# Substitutions in a nanobody against a Nocardia oxidase family protein

The target was a pyridoxamine 5'-phosphate oxidase family protein from Nocardia.

Target sequence, possibly a single domain: MGKRVVGTGSESSGDPRALSLVAALELLGYASAGRLIYIRHALPTLHPAGHLLEGGDLIVFLAATASLGPQRQVVSYQADPLDPATGLRWCVLVTGISNEITDPAEQRHYRTVMPLVAGARPRLLRIHPELAERIADLDGVNER

Starting nanobody, numbered sequentially: EVQLVESGGGLVQAGGSLRLSCVASGIPFDNALMAWYRQPPGNERDWVATIFRDYAEYADSVKGRFTVSRDNAKNTLYLQMNSLEPEDTATYYCWDARNMIWGQGTLVTVSS

The predicted pose of the binder on its target:
């Protein structure tokens, strides 16, 4: 997965916002919550969500009442992991195609292992990441 | 700085065609998640089409008539609109997920 930036040179250099998928997923592993961004049906919507990582995929869980539209769609997921080694907080955006997880065995598996989201039976999405980037710094958040 | 500028709107008769452009500056354009929306007079803004890499998706009301595409060398997103009907009259906006920004819009008026 690659992206081009303004300037000369090979893939992934030059854009201060560029982030490898491996690095993005590693950082997301330090957080359990974020926001899903989806754009079909209405205005672009940010919805609170939890997540976990499996096999290079991002598994996202949402309230059952989320207004997310058709199952397959392009979405983005944003989170603000704190890197425990450095104490620095990142703001990470991952974009890819989502599919709702409807197989009962997979649903049971993820409900067993997911970080806690209260009580309700959440909707479960699998996102196959295709693009990752660091978005603008949070207000002075490079704490050390 | 990041900016999106739409163009190509105008007056067209029903059954006609238009191609809208959205030129992006200040961002890497290739493969980004972008979309077209439209706002009919007096109504809410509605989703029209999505593009991400080589994936495109359309609202049911425009499927088969509209085609979204992009030219990464020109940092330009396109919306080809064919078989236009009066219900397609709206201000059309492009939107960028990376920066959560809108263009200023371009007005399309379809007369019968």
């Amino acid at each position: 997965m690659g992206k081009r930036v303004v300037g000369t040179g090979s893939e992934s250099s030059g854009d201060p916002r560029a982030l490898s998928l491996v690095a993005a997923l590693e950082l997301l592993g330090y957080a359990s919550a974020g926001r899903l961004i989806y754009i079909r049906h209405a205005l672009p919507t940010l919805h609170p969500a939890g997540h976990l990582l499996e096999g290079g995929d991002l598994i996202v869980f949402l309230a059952a009442t989320a207004s997310l539209g058709p199952q397959r769609q392009v979405v983005s997921y944003q989170a603000d992991p704190l890197d425990p080694a450095t104490g620095l907080r990142w703001c990470v955006l991952v974009t890819g195609i989502s599919n709702e997880i409807t197989d009962p065995a997979e649903q049971r598996h993820y409900r067993t292992v997911m970080p806690l989201v209260a009580g309700a039976r959440p909707r479960l999405l699998r996102i196959h990441p295709e693009l990752a980037e660091r978005i603008a710094d949070l207000d002075g958040v490079n704490e050390r | 700085e990041v900016q999106l500028v739409e163009s190509g709107g105008g007056l067209v008769q029903a059954g006609g065609s238009l191609r809208l452009s959205c030129v992006a500056s200040g961002i890497p354009f290739d493969n980004a998640l972008m979309a077209w929306y439209r706002q009919p007079p007096g109504n809410e803004r509605d989703w029209v089409a999505t593009i991400f890499r080589d994936y495109a998706e359309y609202a049911d009301s425009v499927k088969g008539r509209f085609t979204v595409s992009r030219d990464n060398a020109k940092n330009t997103l396109y919306l080809q609109m064919n078989s236009l009907e009066p219900e397609d009259t709206a201000t059309y906006y492009c939107w960028d997920a990376r920066n959560m920004i809108w263009g200023q819009g371009t007005l399309v008026t379809v007369s019968s």

All structures and binding effects described here were computed, and none was measured in a laboratory.

## L33→V and F52→L

Under L33→V and F52→L, the predicted affinity of the starting nanobody fell sharply. L33 in CDR1 had rested against target I39, V74 and T95, while F52 in CDR2 covered target V74, T95, G96, E130 and L131. The variant could not be placed reliably. Shrinking both side chains may have left this largely nonpolar strand surface underfilled.

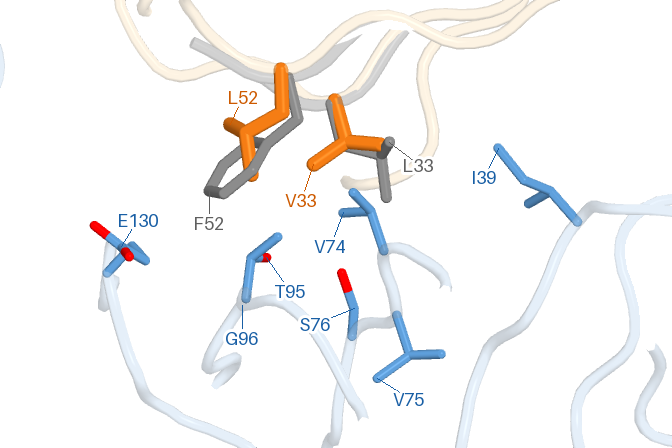
L33→V and F52→L overlaid on the earlier pose near target I39, V74 and T95, with old side chains gray, new ones orange and target residues blue. Only one of the repeated predictions is pictured each time, with dashes for its possible hydrogen bonds; only those that persist from model to model count as bonds in the text.

## P28→Y and R98→Y

The variant carrying P28→Y and R98→Y was predicted to bind far less strongly than the incumbent. P28 in CDR1 had touched target D15, and R98 in CDR3 had formed a salt bridge with target E133. No dependable binding geometry emerged. The tyrosines removed both a charge pair and proline's backbone restraint, and either loss could have mattered.

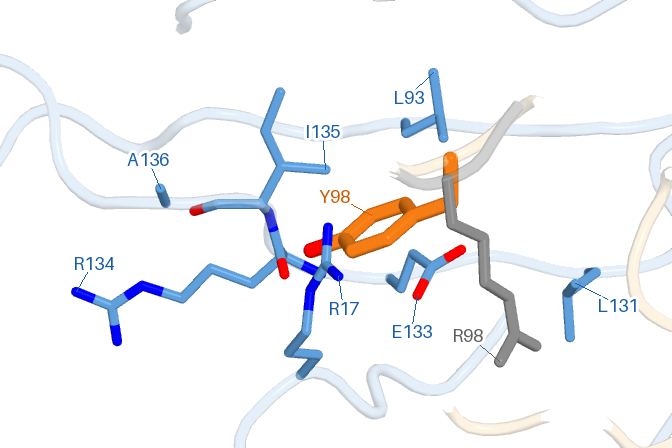
R98→Y overlaid on the earlier pose near target R17, L93 and E133.

## L33→I and T50→D

Variant L33→I with T50→D, modelled against the target, showed a large loss in affinity. Binder L33 and T50, the latter in CDR2, had both contacted target I39, and the variant's placement was uncertain. Burying aspartate beside a hydrocarbon side chain would be costly, although isoleucine's different branching may also have fitted poorly.

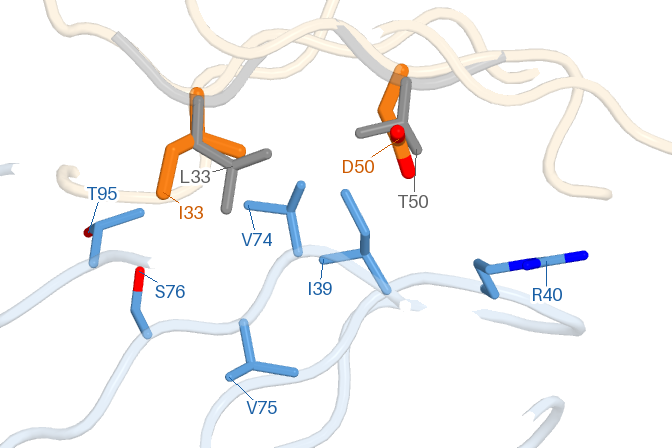
L33→I and T50→D overlaid on the earlier pose near target I39, V74 and T95.

## T50→S and A56→Q

T50→S and A56→Q, both in CDR2, rendered the binder more potent in predicted binding, and this variant became the incumbent. Serine, lacking threonine's methyl group, only grazed target I39, and binder position 56 made no lasting contact before or after. Framework Y37 gained packing against target A42, while binder Y55 lost its packing against target V74. These changes did not clearly explain the gain or assign it to either substitution.

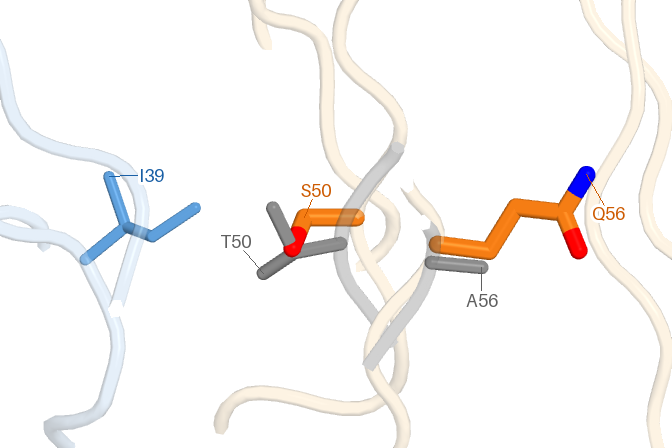
T50→S and A56→Q, shown with target I39.

## E57→Q

Applied to the incumbent, E57→Q was predicted to benefit binding, and it was carried forward. This CDR2 glutamate had formed a salt bridge with target R40 at the start, but in the incumbent it only brushed target R40, R72, Q73 and V74. Glutamine kept light contact with the last three. A neutral amide may have been cheaper to bring into the interface than a poorly paired charge.

The framework also resettled. Binder Y37 moved a hydrogen bond from the backbone of target I39 to that of R40, binder W47 gained a backbone-to-backbone hydrogen bond with target H41, and binder R45 left target L43. In CDR1, L33 exchanged target I39 for V75.

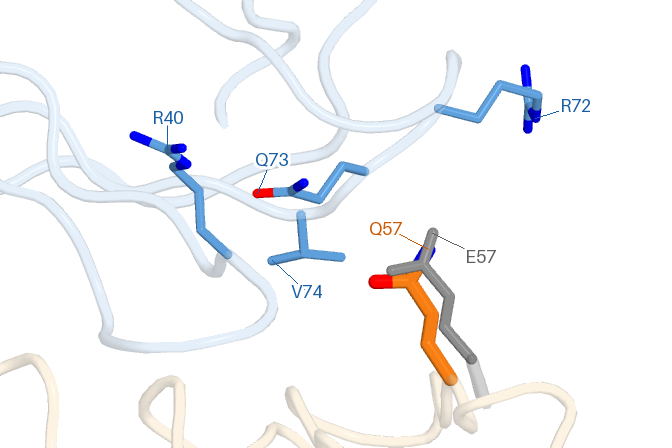
E57→Q beside target R40, R72, Q73 and V74.

## N31→R and N99→S

With N31→R and N99→S, predicted affinity moved downward, so the incumbent stayed. N31 in CDR1 had lightly touched target L131, and arginine added only a glancing contact with target E11. Position 99 in CDR3 had no persistent partner as either residue. Binder L33 regained target I39, and the contacts left the decline unexplained.

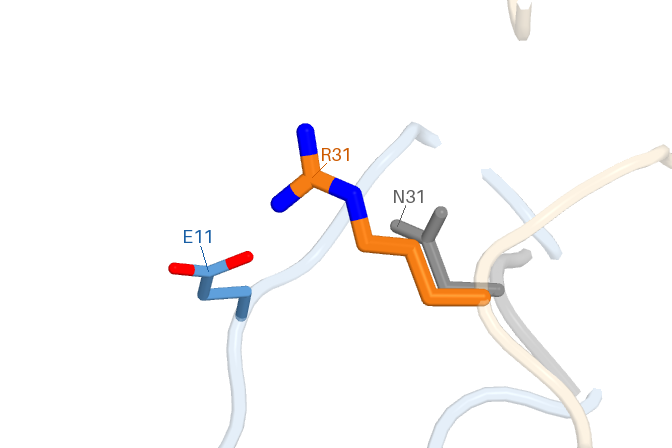
N31→R beside target E11.

## N31→L

The N31→L variant was computed to bind much less strongly than the incumbent. Leucine turned the light touch on target L131 into real packing, but the nanobody shifted. Binder L33, W47 and W102 gained contact with target I39, R40 and L43, respectively. However, binder Y37 lost its hydrogen bond to the target R40 backbone, and binder W47 lost both its hydrogen bond and its packing with target H41. The added packing apparently could not repay the loosened hold on this loop.

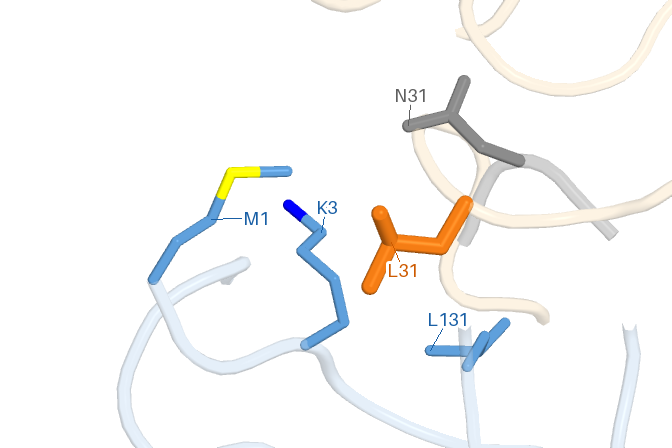
N31→L with target M1, K3 and L131.

## D30→Q and M100→N

Variant D30→Q with M100→N gave a loss in predicted affinity. M100 in CDR3 had lain against target I37 and L46, whereas the shorter, polar asparagine scarcely reached L46. In CDR1, glutamine gave up D30's faint contact with target L131, and L33 lost target V75. Uncovering the two aliphatic residues was a plausible cause, though M100→N was not tested alone.

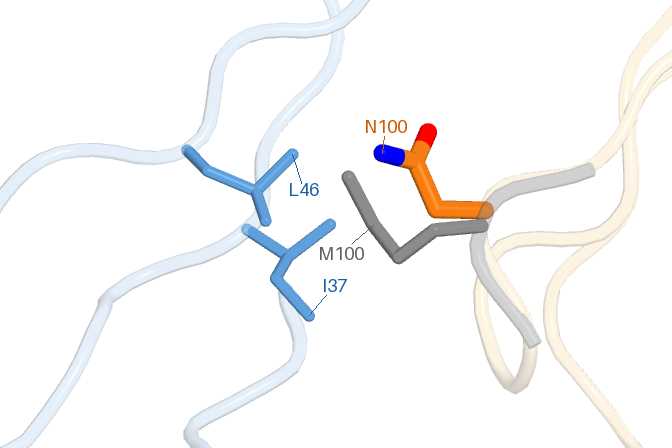
M100→N beside target I37 and L46.

## I27→V and Q57→Y

I27→V and Q57→Y left the binder far less potent in the prediction. I27 in CDR1 had just reached target R17, and binder Q57 had skimmed target R72, Q73 and V74. The variant found no convincing position on the target. Such light contacts explained little, although a rigid ring at 57 might have fitted less easily than glutamine.

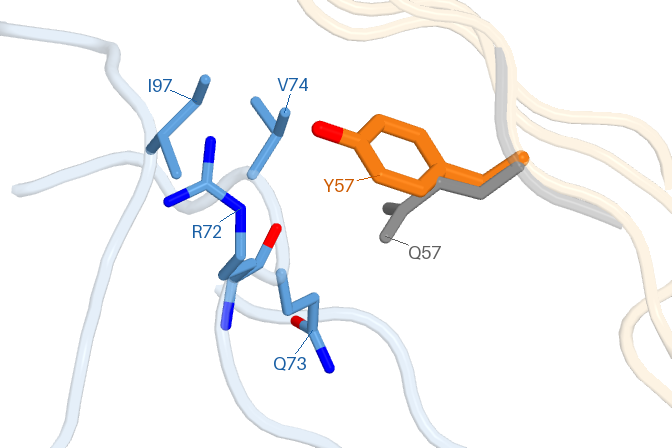
Q57→Y overlaid on the earlier pose near target R72, Q73, V74 and I97.

## Q57→N and R98→M

Together, Q57→N and R98→M were predicted to be highly detrimental to binding, and no trustworthy complex resulted. Binder R98 had lain against target L93 and paired with target E133, despite the nearby positive charge of target R17. Methionine could offer packing but no salt bridge, like the earlier tyrosine. The shorter asparagine at 57 might also have lost its reach to target R72 through V74.

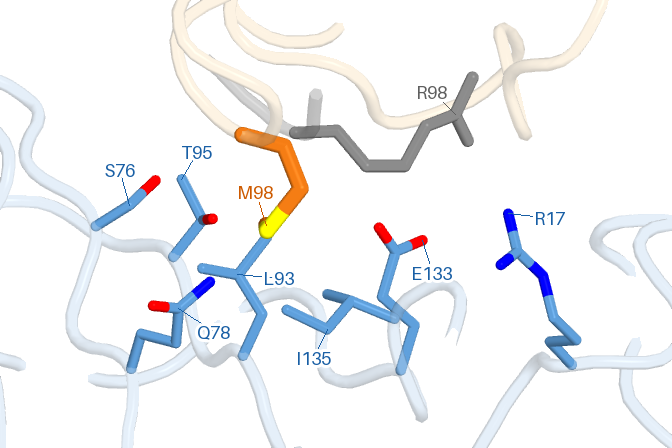
R98→M overlaid on the earlier pose near target R17, L93 and E133.

## A35→L

Under A35→L alone, computed affinity dropped steeply. This alanine at the end of CDR1 had been in marginal contact with target I39, and the leucine variant could not be positioned with confidence. Although leucine matched its neighbour chemically, it probably needed more room than the interface or the nanobody's own fold allowed.

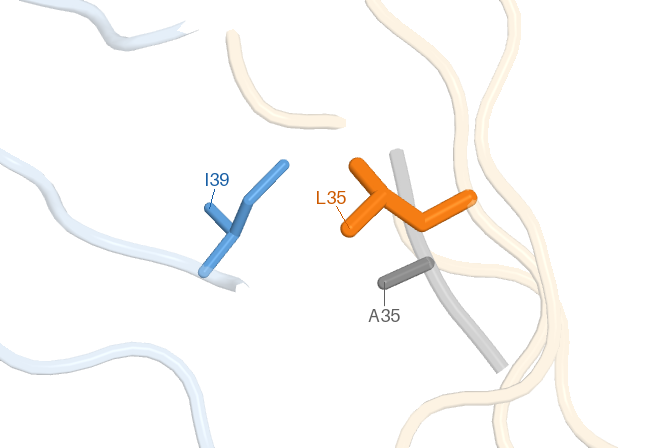
A35→L beside target I39.

## L33→Y and R53→N

The variant with L33→Y and R53→N was expected to bind far more weakly than the incumbent, and its orientation was unresolved. Binder L33 had sat against target V74 and V75, and R53 in CDR2 had donated a hydrogen bond to the backbone of target E130. Asparagine may have been too short to keep that bond, or tyrosine's hydroxyl may have been buried without a partner.

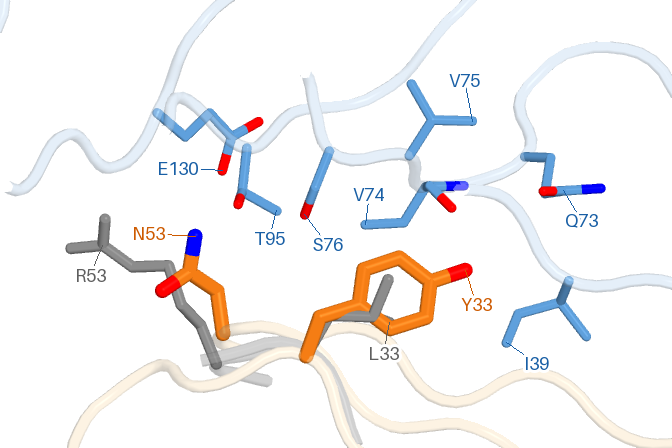
L33→Y and R53→N overlaid on the earlier pose near target V74, V75 and E130.

## L33→K and F52→R

Variant L33→K with F52→R showed a large predicted loss in affinity and yielded no credible arrangement. Between them, binder L33 and F52 had covered target V74, V75, T95, E130 and L131. Two positive charges over this mostly uncharged surface were probably too costly to strip of water, even with target E130 nearby.

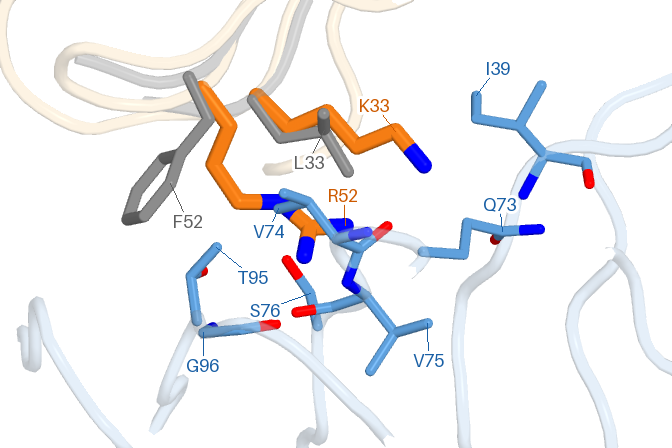
L33→K and F52→R overlaid on the earlier pose near target I39, V74, V75 and T95.

## Y55→R

Y55→R rendered the binder much less potent at binding the target, as modelled. In the incumbent, this CDR2 tyrosine lay against target V74, I97 and E130 and formed a hydrogen bond with E130. The arginine variant had no well-defined placement. As a lone substitution, it suggested that a possible charge pair could not replace a ring that combined nonpolar packing with a well-placed hydroxyl.

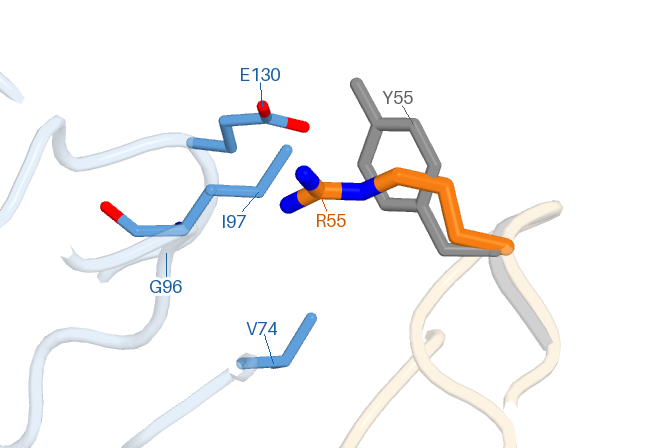
Y55→R overlaid on the earlier pose near target V74, I97 and E130.

## L33→D and R53→S

Applied together, L33→D and R53→S were predicted to harm binding severely, and the complex was left undetermined. Aspartate put a charge where binder L33 had met target V74 and V75, while serine was probably too short to keep binder R53's hydrogen bond to the target E130 backbone. Either could have accounted for the loss.

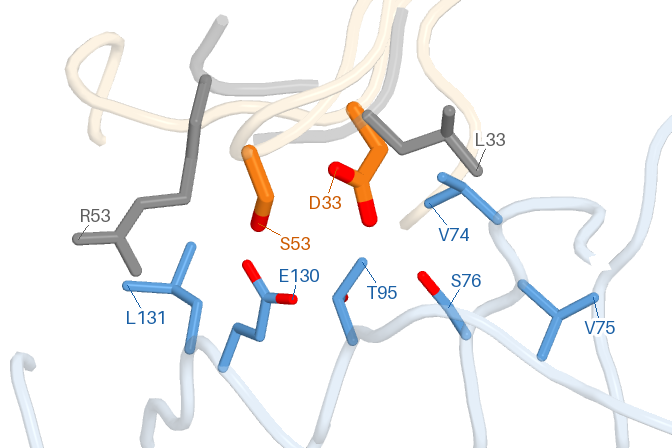
L33→D and R53→S overlaid on the earlier pose near target V74, V75 and E130.

## L33→F and R98→K

Under L33→F and R98→K, predicted affinity moved upward, and both were retained. Phenylalanine kept leucine's contacts with target V74 and V75 and extended to target I39 and T95. Lysine preserved the packing against target L93 and the salt bridge with target E133, added target I135, and no longer held a positive charge close to target R17. Fuller nonpolar coverage and reduced repulsion were both plausible contributions, but no variant separated them.

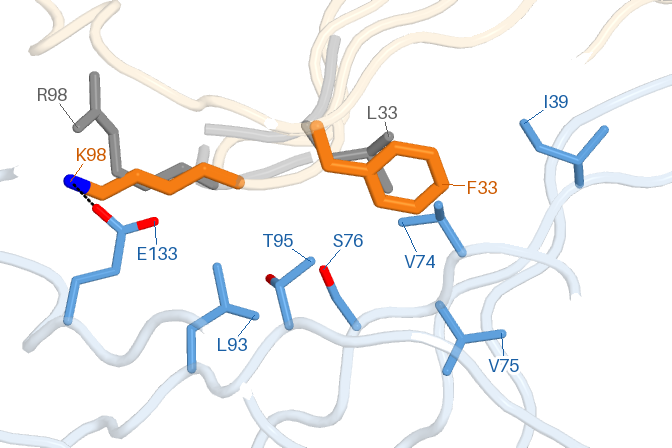
L33→F and R98→K among target I39, V74, V75, L93, T95 and E133.

## What the target wants from a binder

The best design combined L33→F, T50→S, A56→Q, E57→Q and R98→K. It was predicted to bind far better than the start, with moderate confidence in its interface.

Final nanobody: EVQLVESGGGLVQAGGSLRLSCVASGIPFDNAFMAWYRQPPGNERDWVASIFRDYQQYADSVKGRFTVSRDNAKNTLYLQMNSLEPEDTATYYCWDAKNMIWGQGTLVTVSS

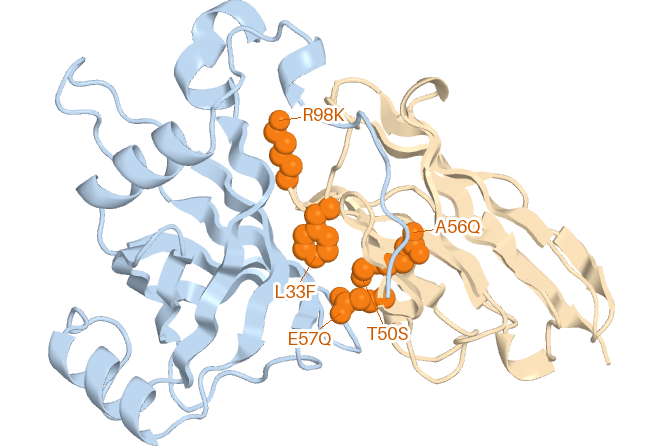
The final complex, with the target pale blue, the binder pale orange and side chains that differ from the start as orange spheres.

The predictions favored large nonpolar side chains over the target's strands. Binder F33 and F52 together covered target I39, V74, V75, T95 and L131, while binder W95 and M100 covered target I37, I39, P44 and L46. Binder Y55 supplied a ring against target I97 and a hydroxyl for target E130. Framework Y37 and W47 held the target loop through backbone hydrogen bonds to R40 and H41, with binder W102 against target P44.

Long, positive side chains were favored at binder 53 and 98, where arginine and lysine paired with target E130 and E133, respectively. Neutral glutamine was preferred to glutamate at binder 57 and finally formed a hydrogen bond to the target R72 backbone. Binder 35 and 50 appeared best kept small beside target I39.

The clearest substitutions to avoid, each unfavorable alone in the predictions, were N31→L, A35→L and Y55→R. Paired variants argued more tentatively against charges at binder 33, 50 or 52, uncharged residues at 53 or 98, and a short polar residue at 100.